User: The target is an antitoxin from Nocardia.

Target sequence: MAEISIRELRANLARYINDAQDGDEVIILRDGKPAAALVPLEMVEAFDAAEDEMLARTARQRLAENEPTVSMAEVIADLFGDRK

Starting minibinder: SAYRERIVELILAFLVEQGRRNEPVTPASFAIIMSALRGLFPTPRAAYHIRRLERRYAAGRDTPLEQSIALMVLVYKLVRQ

Predicted complex (target, then binder):
């Protein structure tokens, strides 16, 4: 994983995007400090999937709780009707 | 905001109802929910997540329970930003 300056990135943007797509990720330095990374889109999708799985556990837990429910008619009434 | 929190909780309560009954979120209900979420969370990040969920819904591969869970997950992601 290469560490590059903003200047290096700006000069070679397409190359570094291609490198990241091919699995050669880069870390972007700002004032010599790690600030961001170019990563494959698949890595972003994997992160999103992991987060979704964690939140799905919270959602399933809520389904198991004994709480009041509502109909879509009630949602519509609050969104578009008299909400005062 | 109190209004946003109230609408979010109503949406979640509806989704819990659909999930417990194993009933699909109809296209009409889905459209209403997505319109509400766009209005409550008018950011590019929210739009990105909403569009991904819309494509998933249109693909038609989710069971009724999975539809409710996926929509609840979307709501949780939007609230956390």
């Amino acid at each position: 994983m290469a560490e590059i300056s903003i200047r290096e990135l700006r000069a070679n943007l397409a190359r570094y995007i291609n490198d990241a797509q091919d699995g050669d990720e880069v870390i972007i330095l700002r004032d010599g400090k790690p600030a961001a990374a170019l990563v494959p889109l698949e890595m972003v999708e994997a992160f999103d999937a992991a987060e979704d799985e964690m939140l799905a556990r919270t959602a399933r837990q809520r389904l198991a709780e004994n709480e009041p429910t509502v109909s879509m008619a009630e949602v519509i009434a609050d969104l578009f009707g008299d909400r005062k | 905001s109190a209004y946003r929190e109230r609408i979010v909780e109503l949406i979640l309560a509806f989704l819990v109802e659909q999930g417990r009954r194993n009933e699909p979120v109809t296209p009409a209900s889905f459209a209403i929910i997505m319109s509400a979420l766009r209005g409550l969370f008018p950011t590019p990040r929210a739009a990105y997540h909403i569009r991904r969920l819309e494509r998933r819904y249109a693909a038609g591969r989710d069971t009724p329970l999975e539809q409710s869970i996926a929509l609840m997950v979307l709501v949780y992601k939007l609230v956390r930003q």

All structures and binding effects discussed here are computed, with nothing measured.

What does A36S do in the binder's second helix?

Expert: It is predicted to be harmless. The alanine rests against the target's L79, while serine only grazes it. This small hydrophobic contact seems to matter little, and the starting design remains the reference.

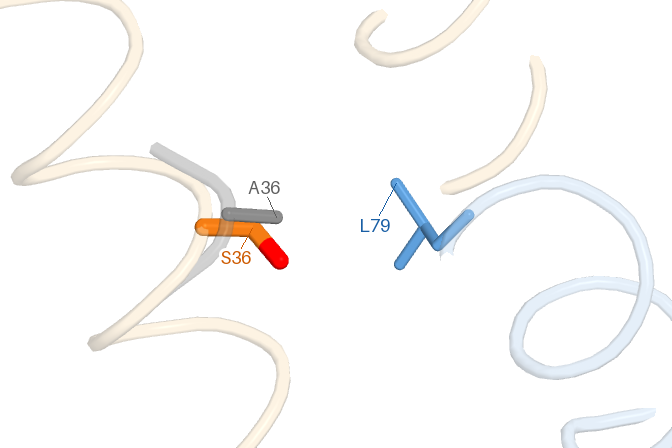
A36S beside the target's L79, with the old side chain gray, the new one orange and target residues blue. Each close-up shows one of several predicted models, with close polar atoms joined by dashes; the description keeps to bonds found in a majority of the models.

User: And S29A, in the same helix?

Expert: Predicted affinity stays about level, so the swap is not kept. Alanine meets the target's M72 as serine does, although the binder's I33 loses touch with that methionine. The serine hydroxyl appears dispensable.

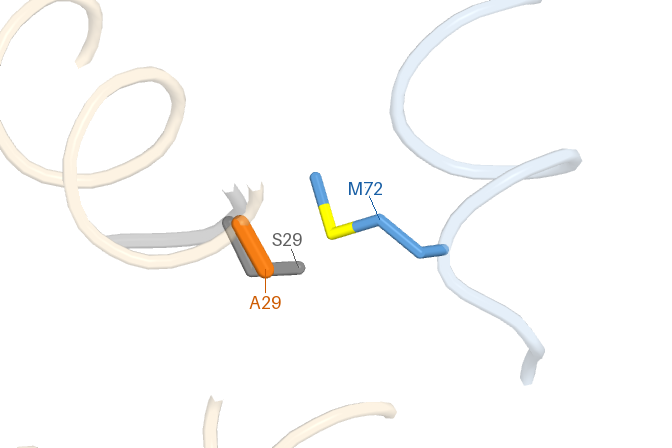
S29A with the target's M72.

User: What about I7V+R20K+I32V?

Expert: The variant ties with the reference in the prediction and is set aside. In helix 1, V7 keeps the target's L79 but loses D78. R20 hydrogen-bonds to the target's backbone at L63, E65 and E67, whereas lysine merely leans on L63. In helix 2, V32 still reaches the target's M72 and I76. The arginine's bonds look important, yet this combination does without them.

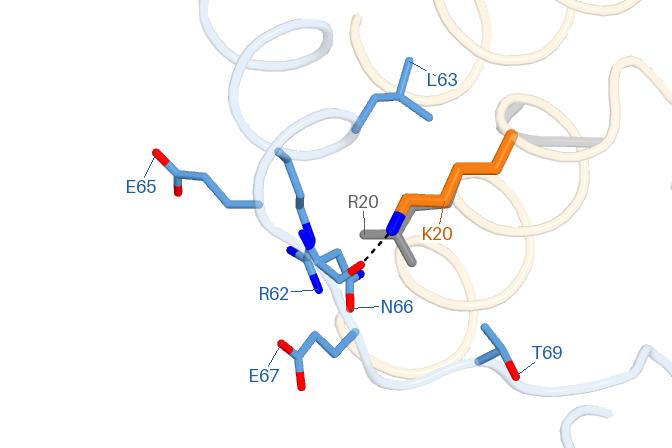
R20K near the target's L63, E65 and E67.

User: How does R6K+L10F+L65I fare?

Expert: It is predicted to be neutral, and the reference stands. K6 gives up the salt bridge to the target's D78, and F10 touches D78 but no longer V70. In helix 4, I65 settles more fully against the target's L63. Neighbouring contacts shift too, with the binder's F14 trading the target's S71 for V75, so gains and losses may cancel.

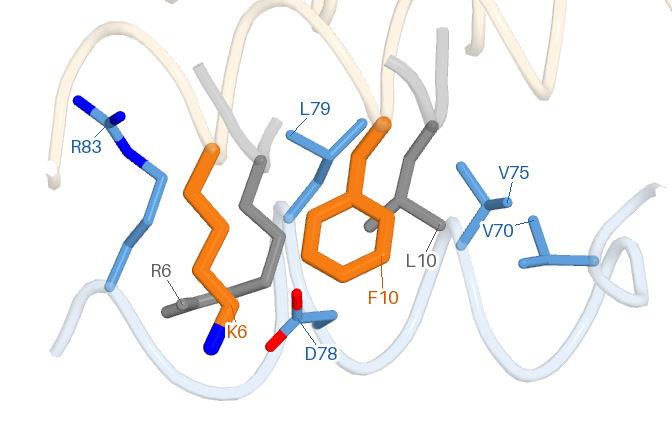
L10F and R6K near the target's V70, V75 and D78.

User: What happens with V16T in helix 1?

Expert: Predicted affinity hardly moves, so valine stays. It lies against the target's R62, L63 and T69. Threonine, similar in shape, keeps the contacts with L63 and T69 and hydrogen-bonds to R62. The site evidently accepts a hydroxyl without rewarding it.

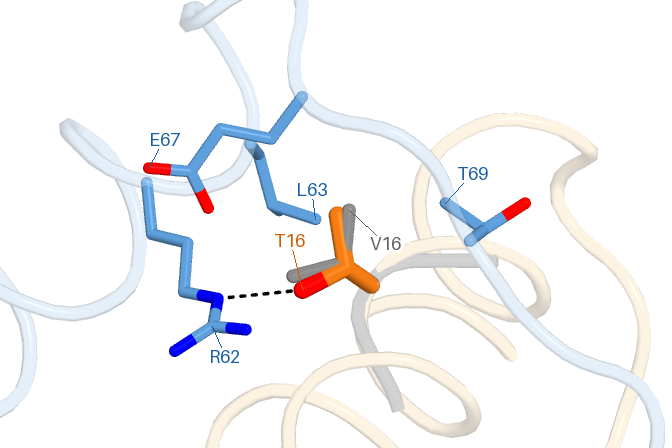
V16T among the target's R62, L63, E67 and T69.

User: And F14L+G19I+V73L?

Expert: Predicted affinity falls sharply, and the variant is dropped. In the reference, F14 lies against the target's S71 and M72, G19 skims L63, and V73 in helix 4 sits against D52, L55 and A56. The variant cannot be placed reliably on the target, so its contacts are unknown. Extra bulk at 19 or 73 might crowd the interface, but no single swap can be blamed.

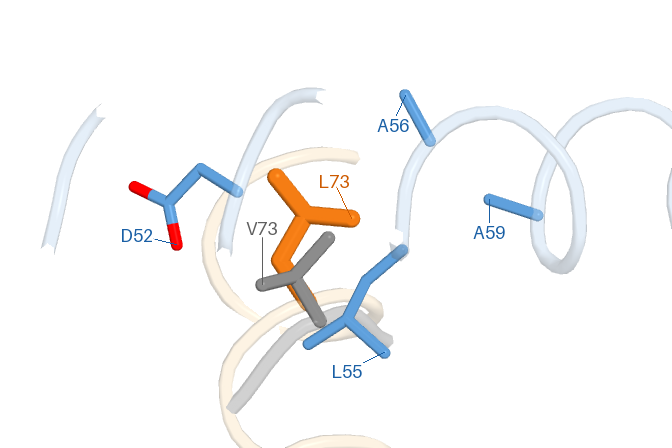
V73L with the target's D52, L55, A56 and A59.

User: What does S29N do?

Expert: It comes out ahead in the prediction and becomes the new reference. Asparagine touches the target's M72, just as serine and alanine do, so the contacts leave the gain unexplained.

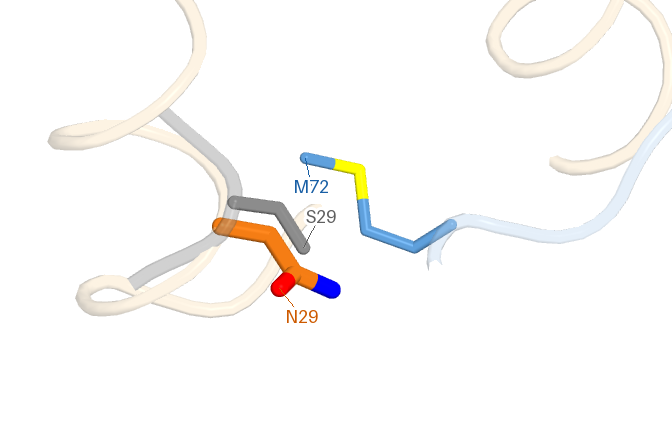
S29N with the target's M72.

User: How about Y48F, in helix 3?

Expert: The swap is predicted to be harmless, but it is not adopted. The tyrosine only brushes the target's D48, and phenylalanine has no lasting contact with the target. The hydroxyl seems to contribute little in this design.

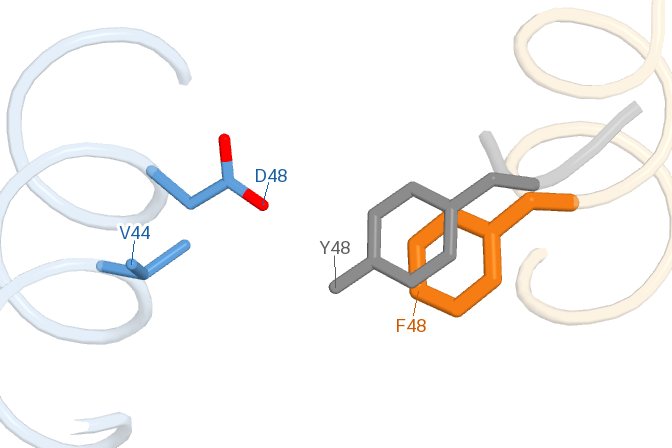
Y48F near the target's V44 and D48.

User: What comes of E17R+V73A+K77R?

Expert: Predicted affinity increases, and all three swaps join S29N in the reference. In helix 1, R17 loses the glutamate's hydrogen bond to the target's T69 but lies along T69 and S71. A73 touches only L55, withdrawing from D52 and A56. R77 keeps the lysine's salt bridges to the target's E51 and D52 and adds a hydrogen bond to the backbone of D48.

Nearby, the binder's R52 now contacts the target's D48 and forms a salt bridge with D52. Added positive charge plausibly suits this acidic target, and a smaller residue at 73 may let the arginines approach, but the swaps' separate contributions are unknown.

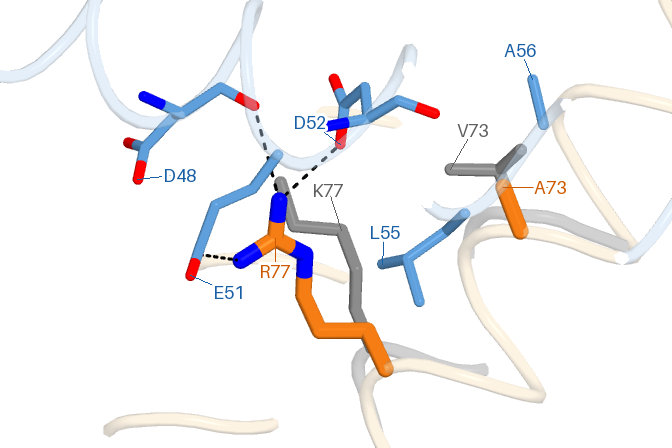
K77R and V73A facing the target's D48, E51, D52, L55 and A56.

User: And N29K?

Expert: Predicted affinity is essentially unchanged, so N29 stays. Lysine also meets the target's M72. Elsewhere, the binder's Y3 and R6 reach the target's D82, while F14 loses V75. Both asparagine and lysine extend further than serine or alanine, which may help here, though all four touch the same residue.

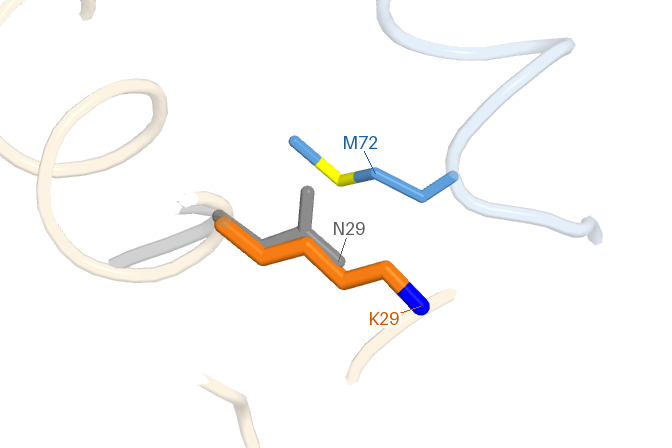
N29K with the target's M72.

User: What about Y3D, at the start of helix 1?

Expert: This variant comes out level in the prediction and is not carried forward. The tyrosine hydrogen-bonds to the backbone of the target's L79 and rests on R83. Aspartate holds no stable contact, and the binder's I7 slips off D78. This edge of the interface appears to contribute little.

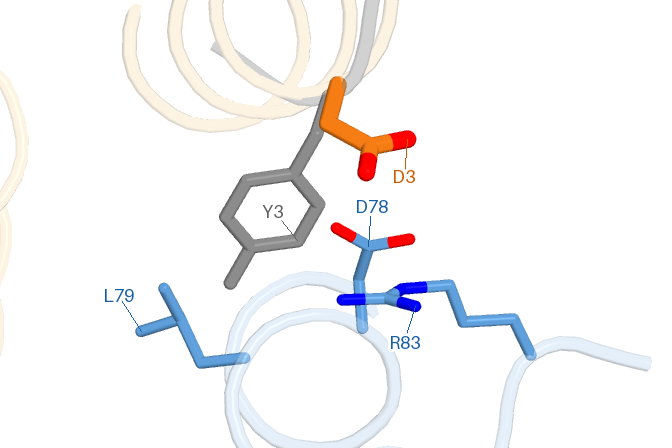
Y3D near the target's D78, L79 and R83.

User: How does I33V+H49Y+Y76R compare?

Expert: It is predicted to destabilize the complex, and the reference holds. V33 keeps the contact with the target's M72. In helix 3, Y49 hydrogen-bonds to the target's D48, which histidine hardly reaches. In helix 4, Y76 covers the target's T58 and A59, whereas arginine shifts to L55 and T58. Putting a charge in place of a ring on this uncharged patch may be costly, but the shorter side chain at 33 could also be responsible.

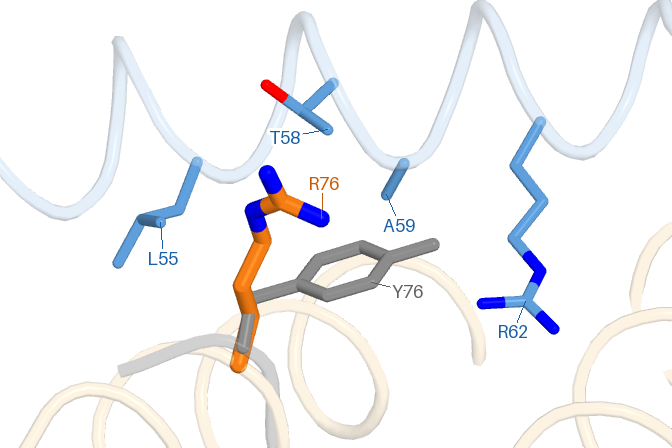
Y76R with the target's L55, T58, A59 and R62.

User: What does Y3R do?

Expert: It has no appreciable effect on predicted affinity, so tyrosine remains. Arginine gives up the hydrogen bond to the target's L79 and the contact with R83, and only skims D78, L79 and D82. With either charge tolerated, position 3 looks permissive.

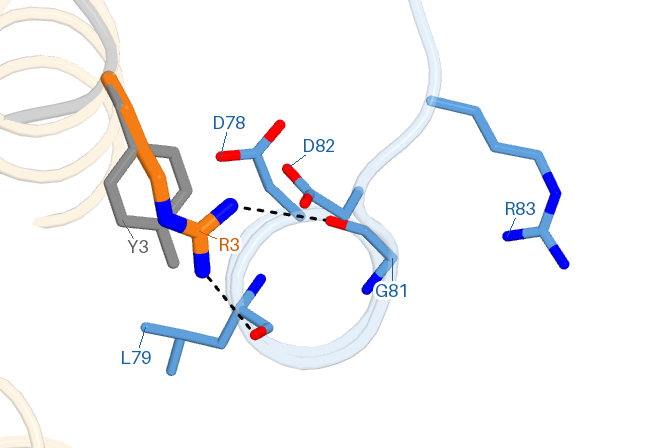
Y3R near the target's D78, L79, D82 and R83.

User: And F14W+R20Q+I33Y?

Expert: The variant comes out behind in the prediction and is discarded. W14 keeps the target's M72 but loses S71 and V75. Q20 bonds to the backbone of L63 but no longer to the loop at E65 and E67. Y33 loses the isoleucine's contact with M72. Larger rings may fit poorly around that methionine. Since the earlier variant with K20 loses the loop bonds at no predicted cost, their loss alone is an unconvincing explanation.

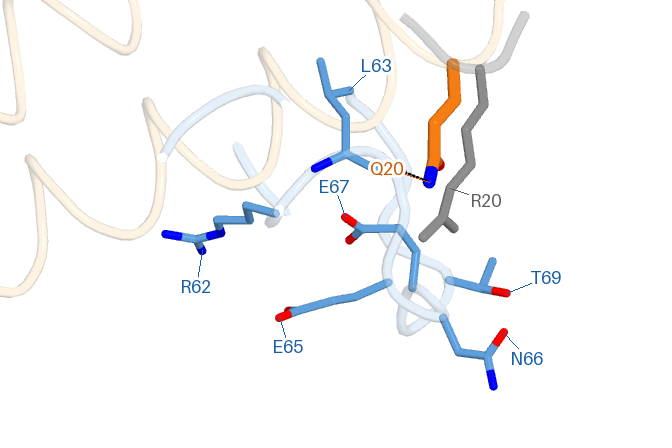
R20Q near the target's L63, E65 and E67.

User: What is the result of E9D+A13S+R77M?

Expert: Together they are predicted to be harmless, and the reference is unchanged. In helix 1, the shorter D9 loses the salt bridge to the target's R62, while S13 leaves T69 and hydrogen-bonds to the backbone of V70. M77 still lies against the target's E51 and L55 but forfeits the arginine's salt bridges and backbone bond. Either the new hydrogen bond compensates, or those charge pairs matter less than they appear to.

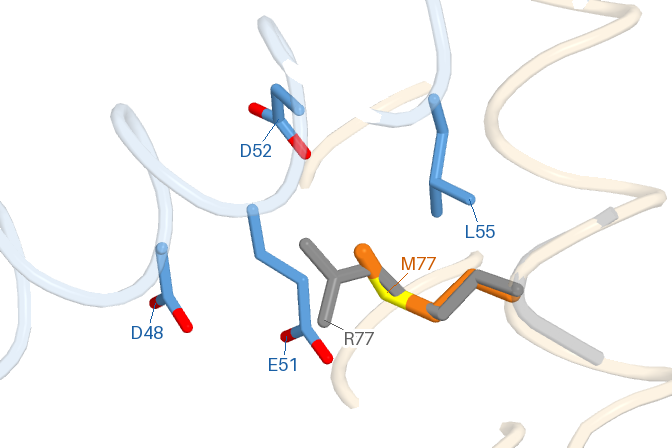
R77M with the target's D48, E51, D52 and L55.

User: How about L12I+V16I+I33P?

Expert: This combination is predicted to be harmful and is not kept. I12 largely loses the leucine's contact with the target's R62, I16 retains R62, L63 and T69, and P33 still touches M72. Proline lacks the backbone NH that a helix needs and could distort helix 2, although the other swaps may share the blame.

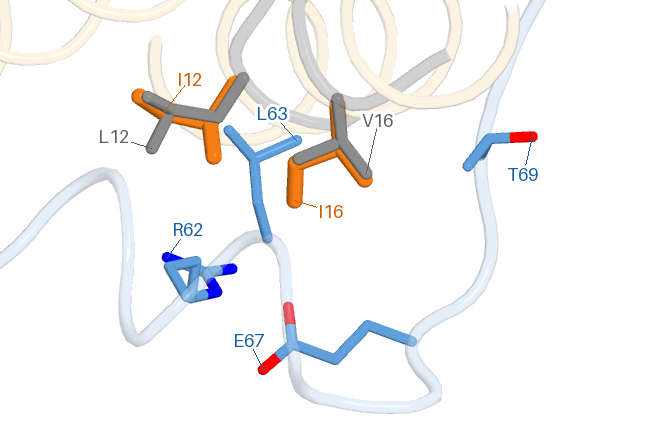
V16I and L12I near the target's R62, L63 and T69.

User: And F14N?

Expert: Predicted affinity holds steady, so F14 stays. Asparagine keeps the target's M72 and V75, loses S71 and hydrogen-bonds to the backbone of V70. That bond may offset the smaller hydrophobic surface. Position 14 therefore seems not to need a ring, which cautions against blaming its loss for the result of F14L+G19I+V73L.

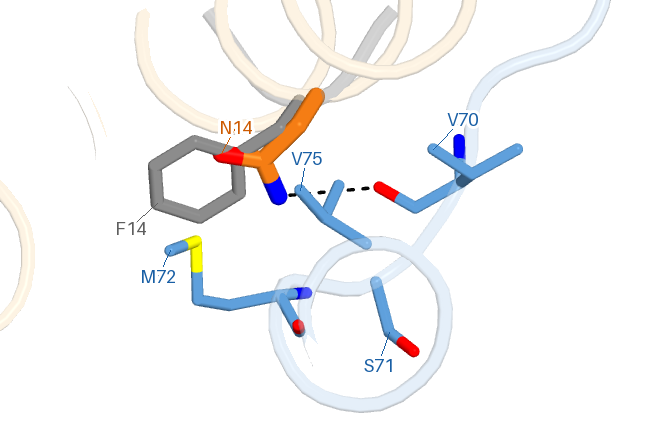
F14N among the target's V70, S71, M72 and V75.

User: Which design is best overall?

Expert: The one carrying E17R+S29N+V73A+K77R. Its predicted affinity is far above that of the start, and its interface is modelled with confidence.

Final sequence: SAYRERIVELILAFLVRQGRRNEPVTPANFAIIMSALRGLFPTPRAAYHIRRLERRYAAGRDTPLEQSIALMALVYRLVRQ

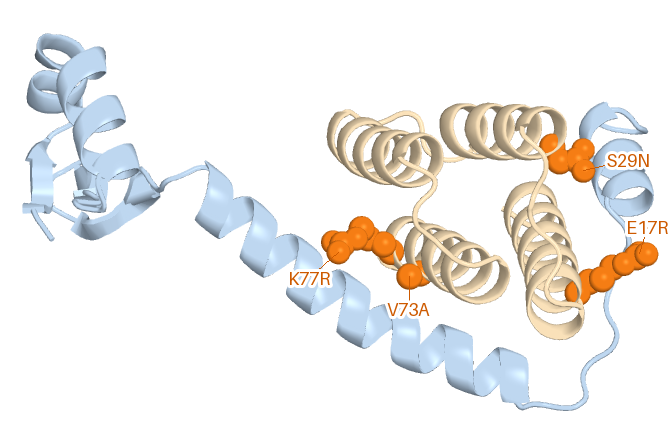
The whole final complex, with the target pale blue, the binder pale orange and the side chains that differ from the start as orange spheres.

User: What does this target want from a binder?

Expert: The predictions favor a largely hydrophobic interface with basic residues at its acidic end. In helix 1, the binder's L10, A13, F14 and V16 line the target from R62 to D78, with R17 against T69 and S71. Position 14 also accepts asparagine, and 16 accepts threonine.

In helix 2, the binder's N29, I32 and I33 gather around the target's M72. Asparagine at 29 is the only gain traced to a single swap, and lysine does about as well. Isoleucine is the safest choice at 33, since every variant replacing it comes out behind, though always alongside other swaps.

In helix 4, the binder's I69, M72, A73 and Y76 cover the target's helix from L55 to L63, where the favored design has a small side chain at 73 and a ring at 76. The binder's R52, R77 and R80 face the target's acidic D48, E51 and D52, although methionine at 77 is tolerated in one combination. Binder positions 3, 36 and 48 appear forgiving.

The predictions argue against combinations that add bulk at 19 and 73, put large rings at 14 and 33, place arginine at 76 or introduce proline into helix 2. None of these is isolated, so each is a suspect rather than an established cause.